# Nanobody substitutions against 4a-hydroxytetrahydrobiopterin dehydratase

The target was 4a-hydroxytetrahydrobiopterin dehydratase from *Wallemia ichthyophaga*.

Target sequence: MAEIIPKLENYKQRDNSIERLYTFKGFRGAVKFINAVADECVKHNHHPTITNMYGHVRLNWLTHSTAQAVPGITSKDIELAWECNKAYQTAFGARPYNDRERELEGM

Starting nanobody, numbered sequentially: QVQLQESGGGLVQPGGSLRLSCAASGDILSSYSIGWYRQSPGKQRELVATILRGGVAFHVYSVKGRFTISRENAKNAWYLQMNSLKPEDTGVYYCHARPLPGRESWGQGTQVTVSS

All structures and binding effects described here were predicted by computer rather than measured.

## 1. Positions 50, 52 and 98

Histidine in place of Thr50, glycine in place of Leu52 and phenylalanine in place of Arg98 together outperformed the starting nanobody in silico. In CDR2, His50 kept threonine's contact with target Ile78 and added hydrogen bonds to target Ser75 and Glu79, while Gly52 gave up most of leucine's contacts. In CDR3, Phe98 rested against the target's Ser75 and Lys76 but forfeited a salt bridge to its Glu79. The new hydrogen bonds may have offset these losses, though no substitution was tested alone. This became the working design.

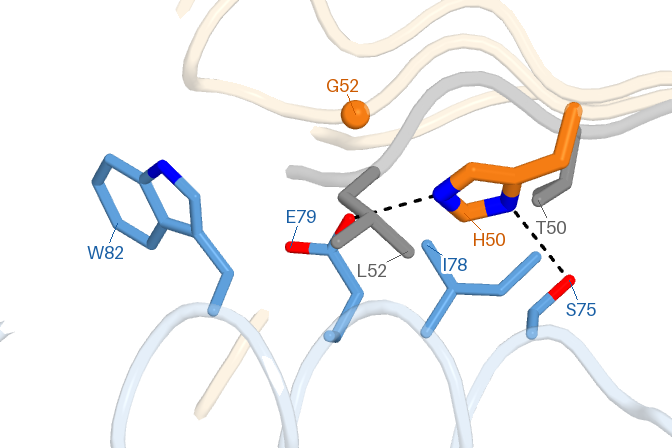
Histidine in place of Thr50 and glycine in place of Leu52, with old side chains gray, new ones orange, and target Ser75, Ile78, Glu79 and Trp82 blue. Only one of the repeated predictions is pictured each time, with dashes for its possible hydrogen bonds; the text goes by what most predictions agree on, which may be fewer bonds.

## 2. Positions 55 and 100

With tyrosine in place of Gly55 and histidine in place of Leu100, the predicted effect was about neutral. Tyr55 only grazed target Ile5 and Pro6. His100 traded leucine's contact with target His44 for Ser75 and Lys76, and binder His50 lost its hydrogen bond to that serine. Gains and losses apparently balanced, and the working design stayed unchanged.

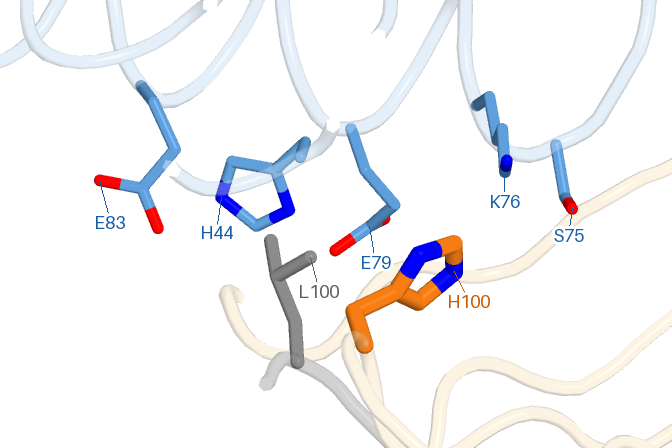
Histidine in place of Leu100, with target His44, Ser75, Lys76 and Glu79.

## 3. Positions 53 and 59

Leucine in place of Arg53 and phenylalanine in place of His59, both in CDR2, were expected to hurt. Arginine had formed salt bridges with target Glu79 and Glu83, which uncharged leucine could not replace. Position 59 kept its backbone hydrogen bond to target Gln13, so the lost charge pairing seemed the likelier cause. Neither substitution was kept.

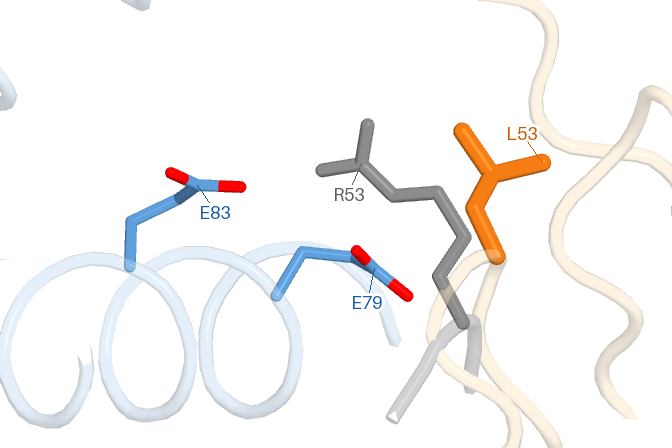
Leucine in place of Arg53, with target Glu79 and Glu83.

## 4. Positions 56 and 98

A variant with isoleucine in place of Val56 and lysine in place of Phe98 underperformed in silico. Ile56 retained valine's contacts and also reached target Pro6. Flexible Lys98, however, found no lasting partner where the ring had met target Ser75 and Lys76, and binder Tyr37 and His50 lost hydrogen bonds to that serine. This loosening plausibly outweighed the gain, and the variant was dropped.

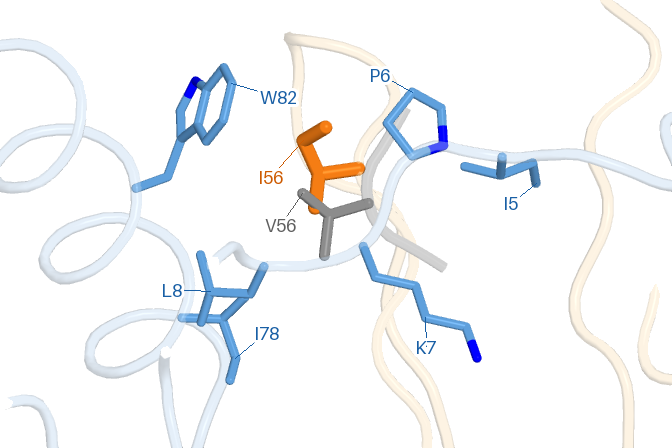
Isoleucine in place of Val56, with target Pro6, Lys7, Leu8 and Trp82.

## 5. Positions 33 and 54

Lysine in place of Ser33 and leucine in place of Gly54 were computed to be strongly unfavorable. Lys33, in CDR1, touched target Glu79 as serine had, without forming a salt bridge. Leu54 lost glycine's faint contact with target Trp82. The nanobody shifted and its Arg53 salt bridges broke, perhaps because the larger side chains did not fit the original arrangement. Both were discarded.

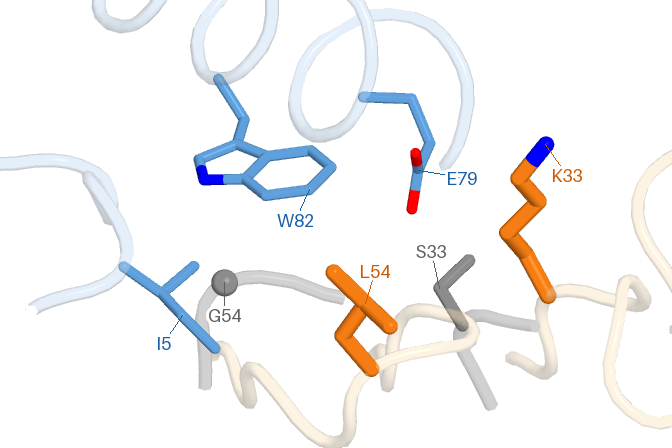
Lysine in place of Ser33 and leucine in place of Gly54, with target Ile5, Glu79 and Trp82.

## 6. Positions 53, 56 and 58

The predicted effect of leucine in place of Arg53, isoleucine in place of Val56 and leucine in place of Phe58 was strongly negative. The variant could not be placed reliably on the target, leaving its contacts unknown. It lacked both arginine's charge and the CDR2 ring that had nestled among target Gln13, Ile18, Ile73 and Ile78. Either loss could have mattered, and the working design stood.

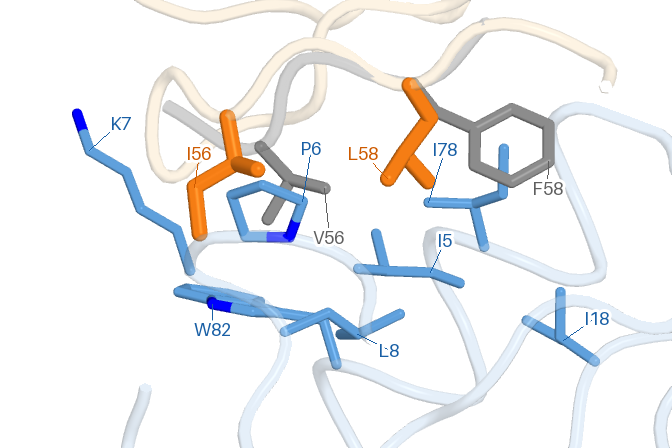
Leucine in place of Phe58 and isoleucine in place of Val56, laid onto the earlier pose beside target Leu8, Ile18, Ile78 and Trp82.

## 7. Positions 54 and 58

Glutamine in place of Gly54, paired with tyrosine in place of Phe58, underperformed by a wide margin in silico. Gln54 made no stable contact. Tyr58 hydrogen-bonded to target Gln13 but left Ile18 and Ile73, and the binder's Arg53 salt bridges disappeared. A hydroxyl may suit this largely hydrophobic site poorly, or position 54 may need glycine's flexibility. The pair was set aside.

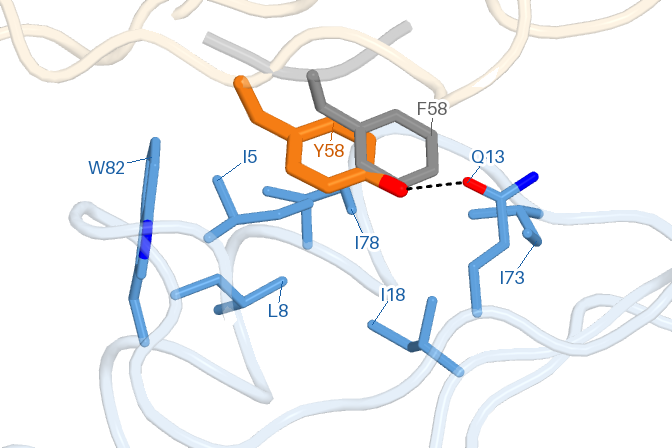
Tyrosine in place of Phe58, with target Leu8, Gln13, Ile18, Ile73 and Ile78.

## 8. Positions 32 and 56

Arginine in place of Tyr32 and proline in place of Val56 were expected to help. Neither residue at position 32 held a contact. Pro56 kept valine's contacts with target Leu8 and Trp82 and exchanged Lys7 for Ile78. Binder Gly55 gained a backbone hydrogen bond to target Trp82, and binder Ile51 and Ala57 met target Ile5. Proline restricts the backbone and may have settled CDR2 into a closer fit, even though binder Arg53 lost its salt bridges. Both substitutions entered the working design.

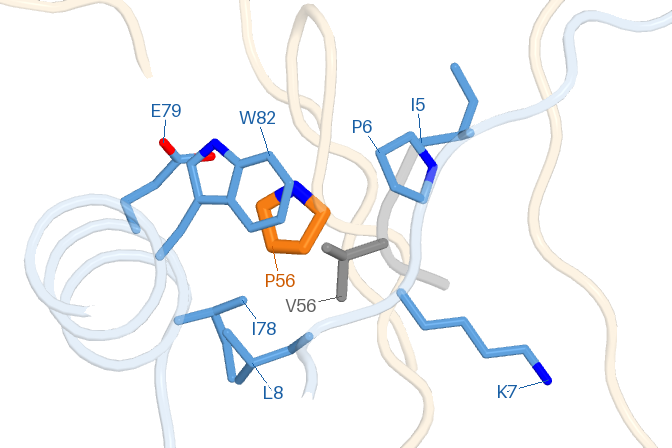
Proline in place of Val56, with target Ile5, Leu8, Ile78 and Trp82.

## 9. Positions 53 and 58

For lysine in place of Arg53 with leucine in place of Phe58, the predicted effect was sharply negative. Lys53 formed a salt bridge with target Glu83, whereas arginine had by then only brushed Ile5. Leu58 kept target Ile78 but touched Pro6 and Lys7 instead of Leu8, Gln13, Ile18 and Ile73. The smaller side chain probably left the hydrophobic site underfilled. Neither change was retained.

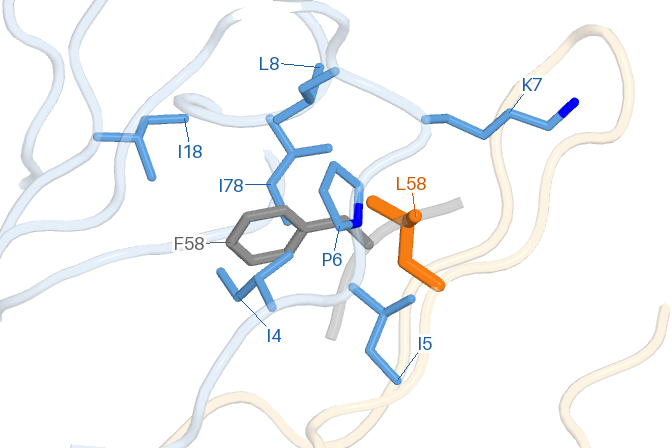
Leucine in place of Phe58, with target Pro6, Lys7, Leu8, Ile18 and Ile78.

## 10. Positions 59 and 100

Arginine in place of His59 and threonine in place of Leu100 were computed to make little difference. Arg59 brought positive charge near target Lys7 but preserved the backbone hydrogen bond to Gln13. Thr100 lost leucine's contact with target His44. Neither side chain appeared to carry much of the interface, and the working design remained as it was.

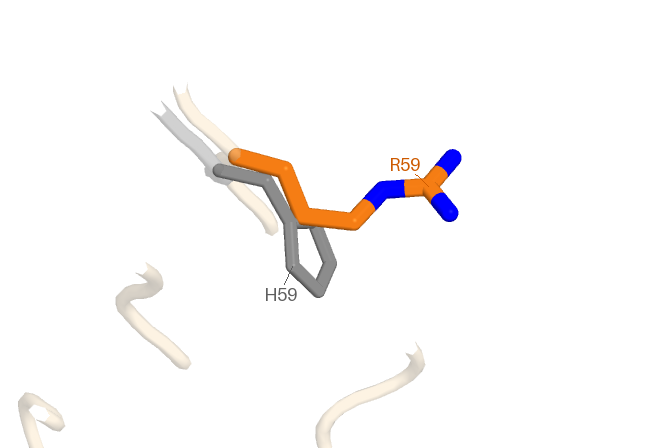
Arginine in place of His59, with no target residue near enough to be drawn.

## 11. Positions 55 and 98

Phenylalanine in place of Gly55 and tyrosine in place of Phe98 were computed to be unfavorable. Tyr98 added a hydrogen bond to target His44, and Phe55 lay against target Ile78, Glu79 and Trp82. Yet glycine's backbone hydrogen bond to that tryptophan vanished, and binder Pro56 lost target Leu8 and Ile78. The ring at 55 seemed to displace a well-seated neighbor, and the variant was not adopted.

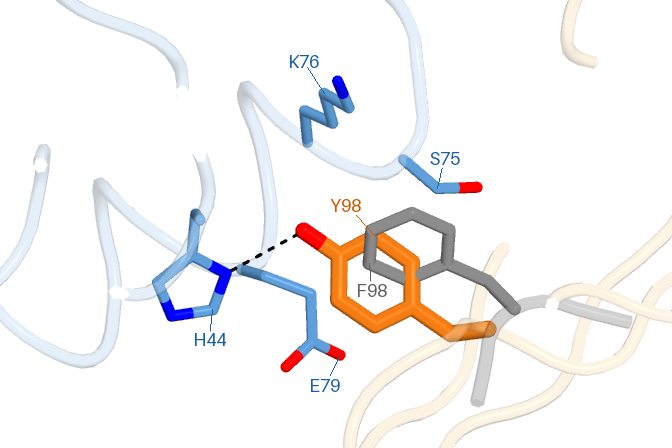
Tyrosine in place of Phe98, with target His44, Ser75, Lys76 and Glu79.

## 12. Positions 56 and 58

Valine in place of Pro56 and alanine in place of Phe58 were expected to hurt badly. No dependable binding arrangement emerged. Valine had been tolerated earlier, which cast more suspicion on alanine, whose methyl group could hardly span target Leu8, Ile18, Ile73 and Ile78 as the ring had. The working design was unchanged.

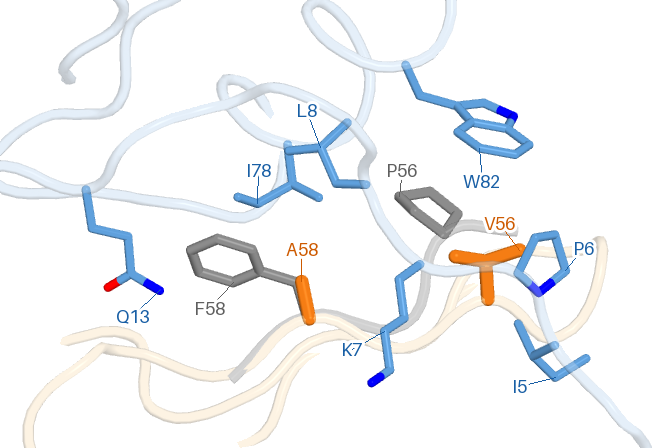
Valine in place of Pro56 and alanine in place of Phe58, overlaid on the earlier pose with target Leu8, Gln13, Ile78 and Trp82.

## 13. Positions 98 and 101

With arginine in place of Phe98 and threonine in place of Pro101, the variant outperformed the working design in silico. Arg98 regained the starting salt bridge to target Glu79, despite lying near positively charged Lys76. Position 101 stayed out of contact. Binder Arg32 now hydrogen-bonded to target His44 and touched Glu79, which binder His50 released. Since lysine at 98 had found no partner in an earlier design, arginine's broad guanidinium group or the changed surroundings may have mattered beyond charge alone. Both substitutions were carried forward.

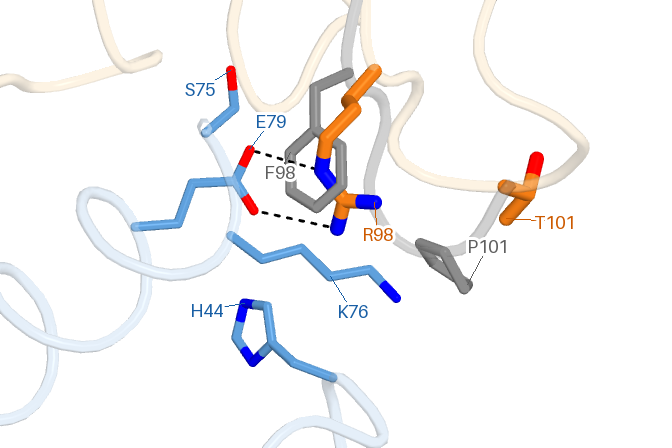
Arginine in place of Phe98 and threonine in place of Pro101, with target His44, Ser75, Lys76 and Glu79.

## 14. Positions 55 and 56

Alanine in place of Gly55 and tyrosine in place of Pro56 had a strongly negative predicted effect. Ala55 lost the backbone hydrogen bond to target Trp82, and Tyr56 reached target Pro6 but left Lys7 and Leu8. Binder Ile51 and Ala57 also parted from target Ile5, suggesting that the glycine and proline had shaped the wider loop. The variant was discarded.

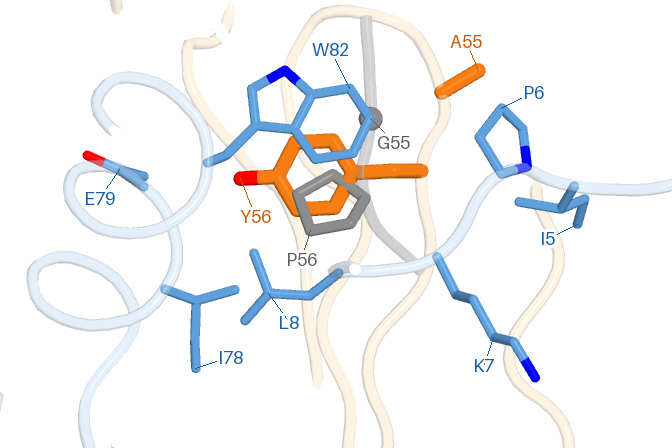
Tyrosine in place of Pro56 and alanine in place of Gly55, with target Ile5, Pro6, Lys7, Leu8 and Trp82.

## 15. Positions 32, 56 and 58

Tyrosine in place of Arg32, isoleucine in place of Pro56 and valine in place of Phe58 were computed to be highly unfavorable. The modelled placement was too uncertain to interpret. The variant removed the arginine that bonded to target His44 and both residues covering target Leu8 and Ile78, so blame could not be apportioned. None of the changes was kept.

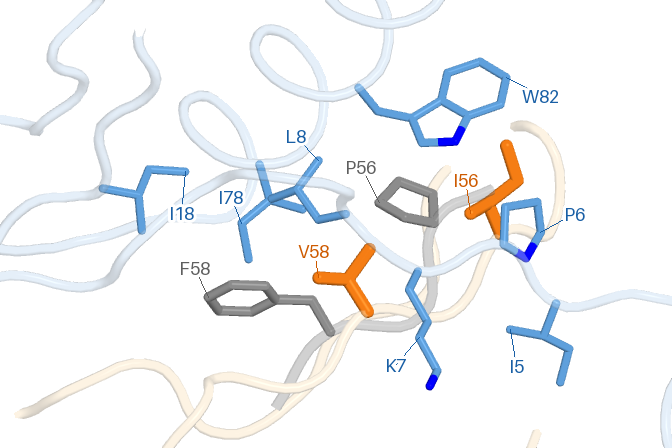
Isoleucine in place of Pro56 and valine in place of Phe58, with target Leu8, Ile18, Ile78 and Trp82.

## 16. Positions 55 and 58

Threonine in place of Gly55 and asparagine in place of Phe58 underperformed severely in silico, with no trustworthy model of the complex. Branched threonine may have strained the backbone that bonded to target Trp82, while polar asparagine was probably a poor match for target Leu8, Ile18 and Ile78. The working design was retained.

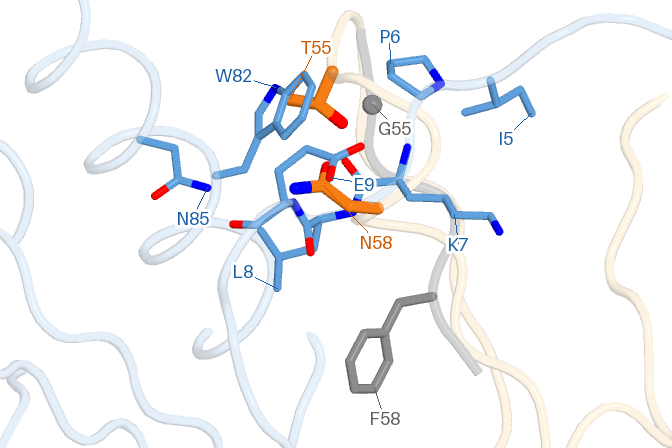
Asparagine in place of Phe58 and threonine in place of Gly55, superimposed on the earlier pose near target Pro6, Lys7, Leu8 and Trp82.

## What the predictions favored

The best design was variant 13, which had a confidently modelled interface and far outperformed the start in silico. It differed by Arg32, His50, Gly52, Pro56 and Thr101, with position 98 back to arginine.

Final sequence: QVQLQESGGGLVQPGGSLRLSCAASGDILSSRSIGWYRQSPGKQRELVAHIGRGGPAFHVYSVKGRFTISRENAKNAWYLQMNSLKPEDTGVYYCHARPLTGRESWGQGTQVTVSS

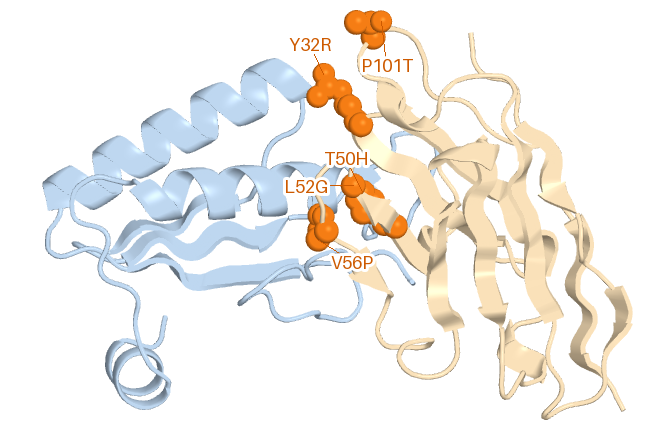
The final complex, with the target pale blue, the nanobody pale orange and side chains differing from the start as orange spheres.

Above all, the predictions favored binder Phe58 against the target's hydrophobic Leu8, Ile18 and Ile78. Every variant replacing it fared far worse, although each carried other substitutions. They also favored a compact CDR2 turn of Gly54, Gly55 and Pro56, the last two engaging target Trp82.

Around target Glu79, the preferred binder offered Arg98 for a salt bridge, Ser33 for a hydrogen bond and Arg32 reaching to target His44. Binder His50 covered target Ser75 and Ile78, supported by the original framework residues Tyr37, Gln44 and Leu47. Binder positions 59 and 100 appeared more tolerant.

The predictions argued against smaller or more polar side chains at 58, larger ones at 54, and replacing Gly55 once Pro56 was present. A new salt bridge or hydrogen bond was not enough when CDR2 lost its hydrophobic fit.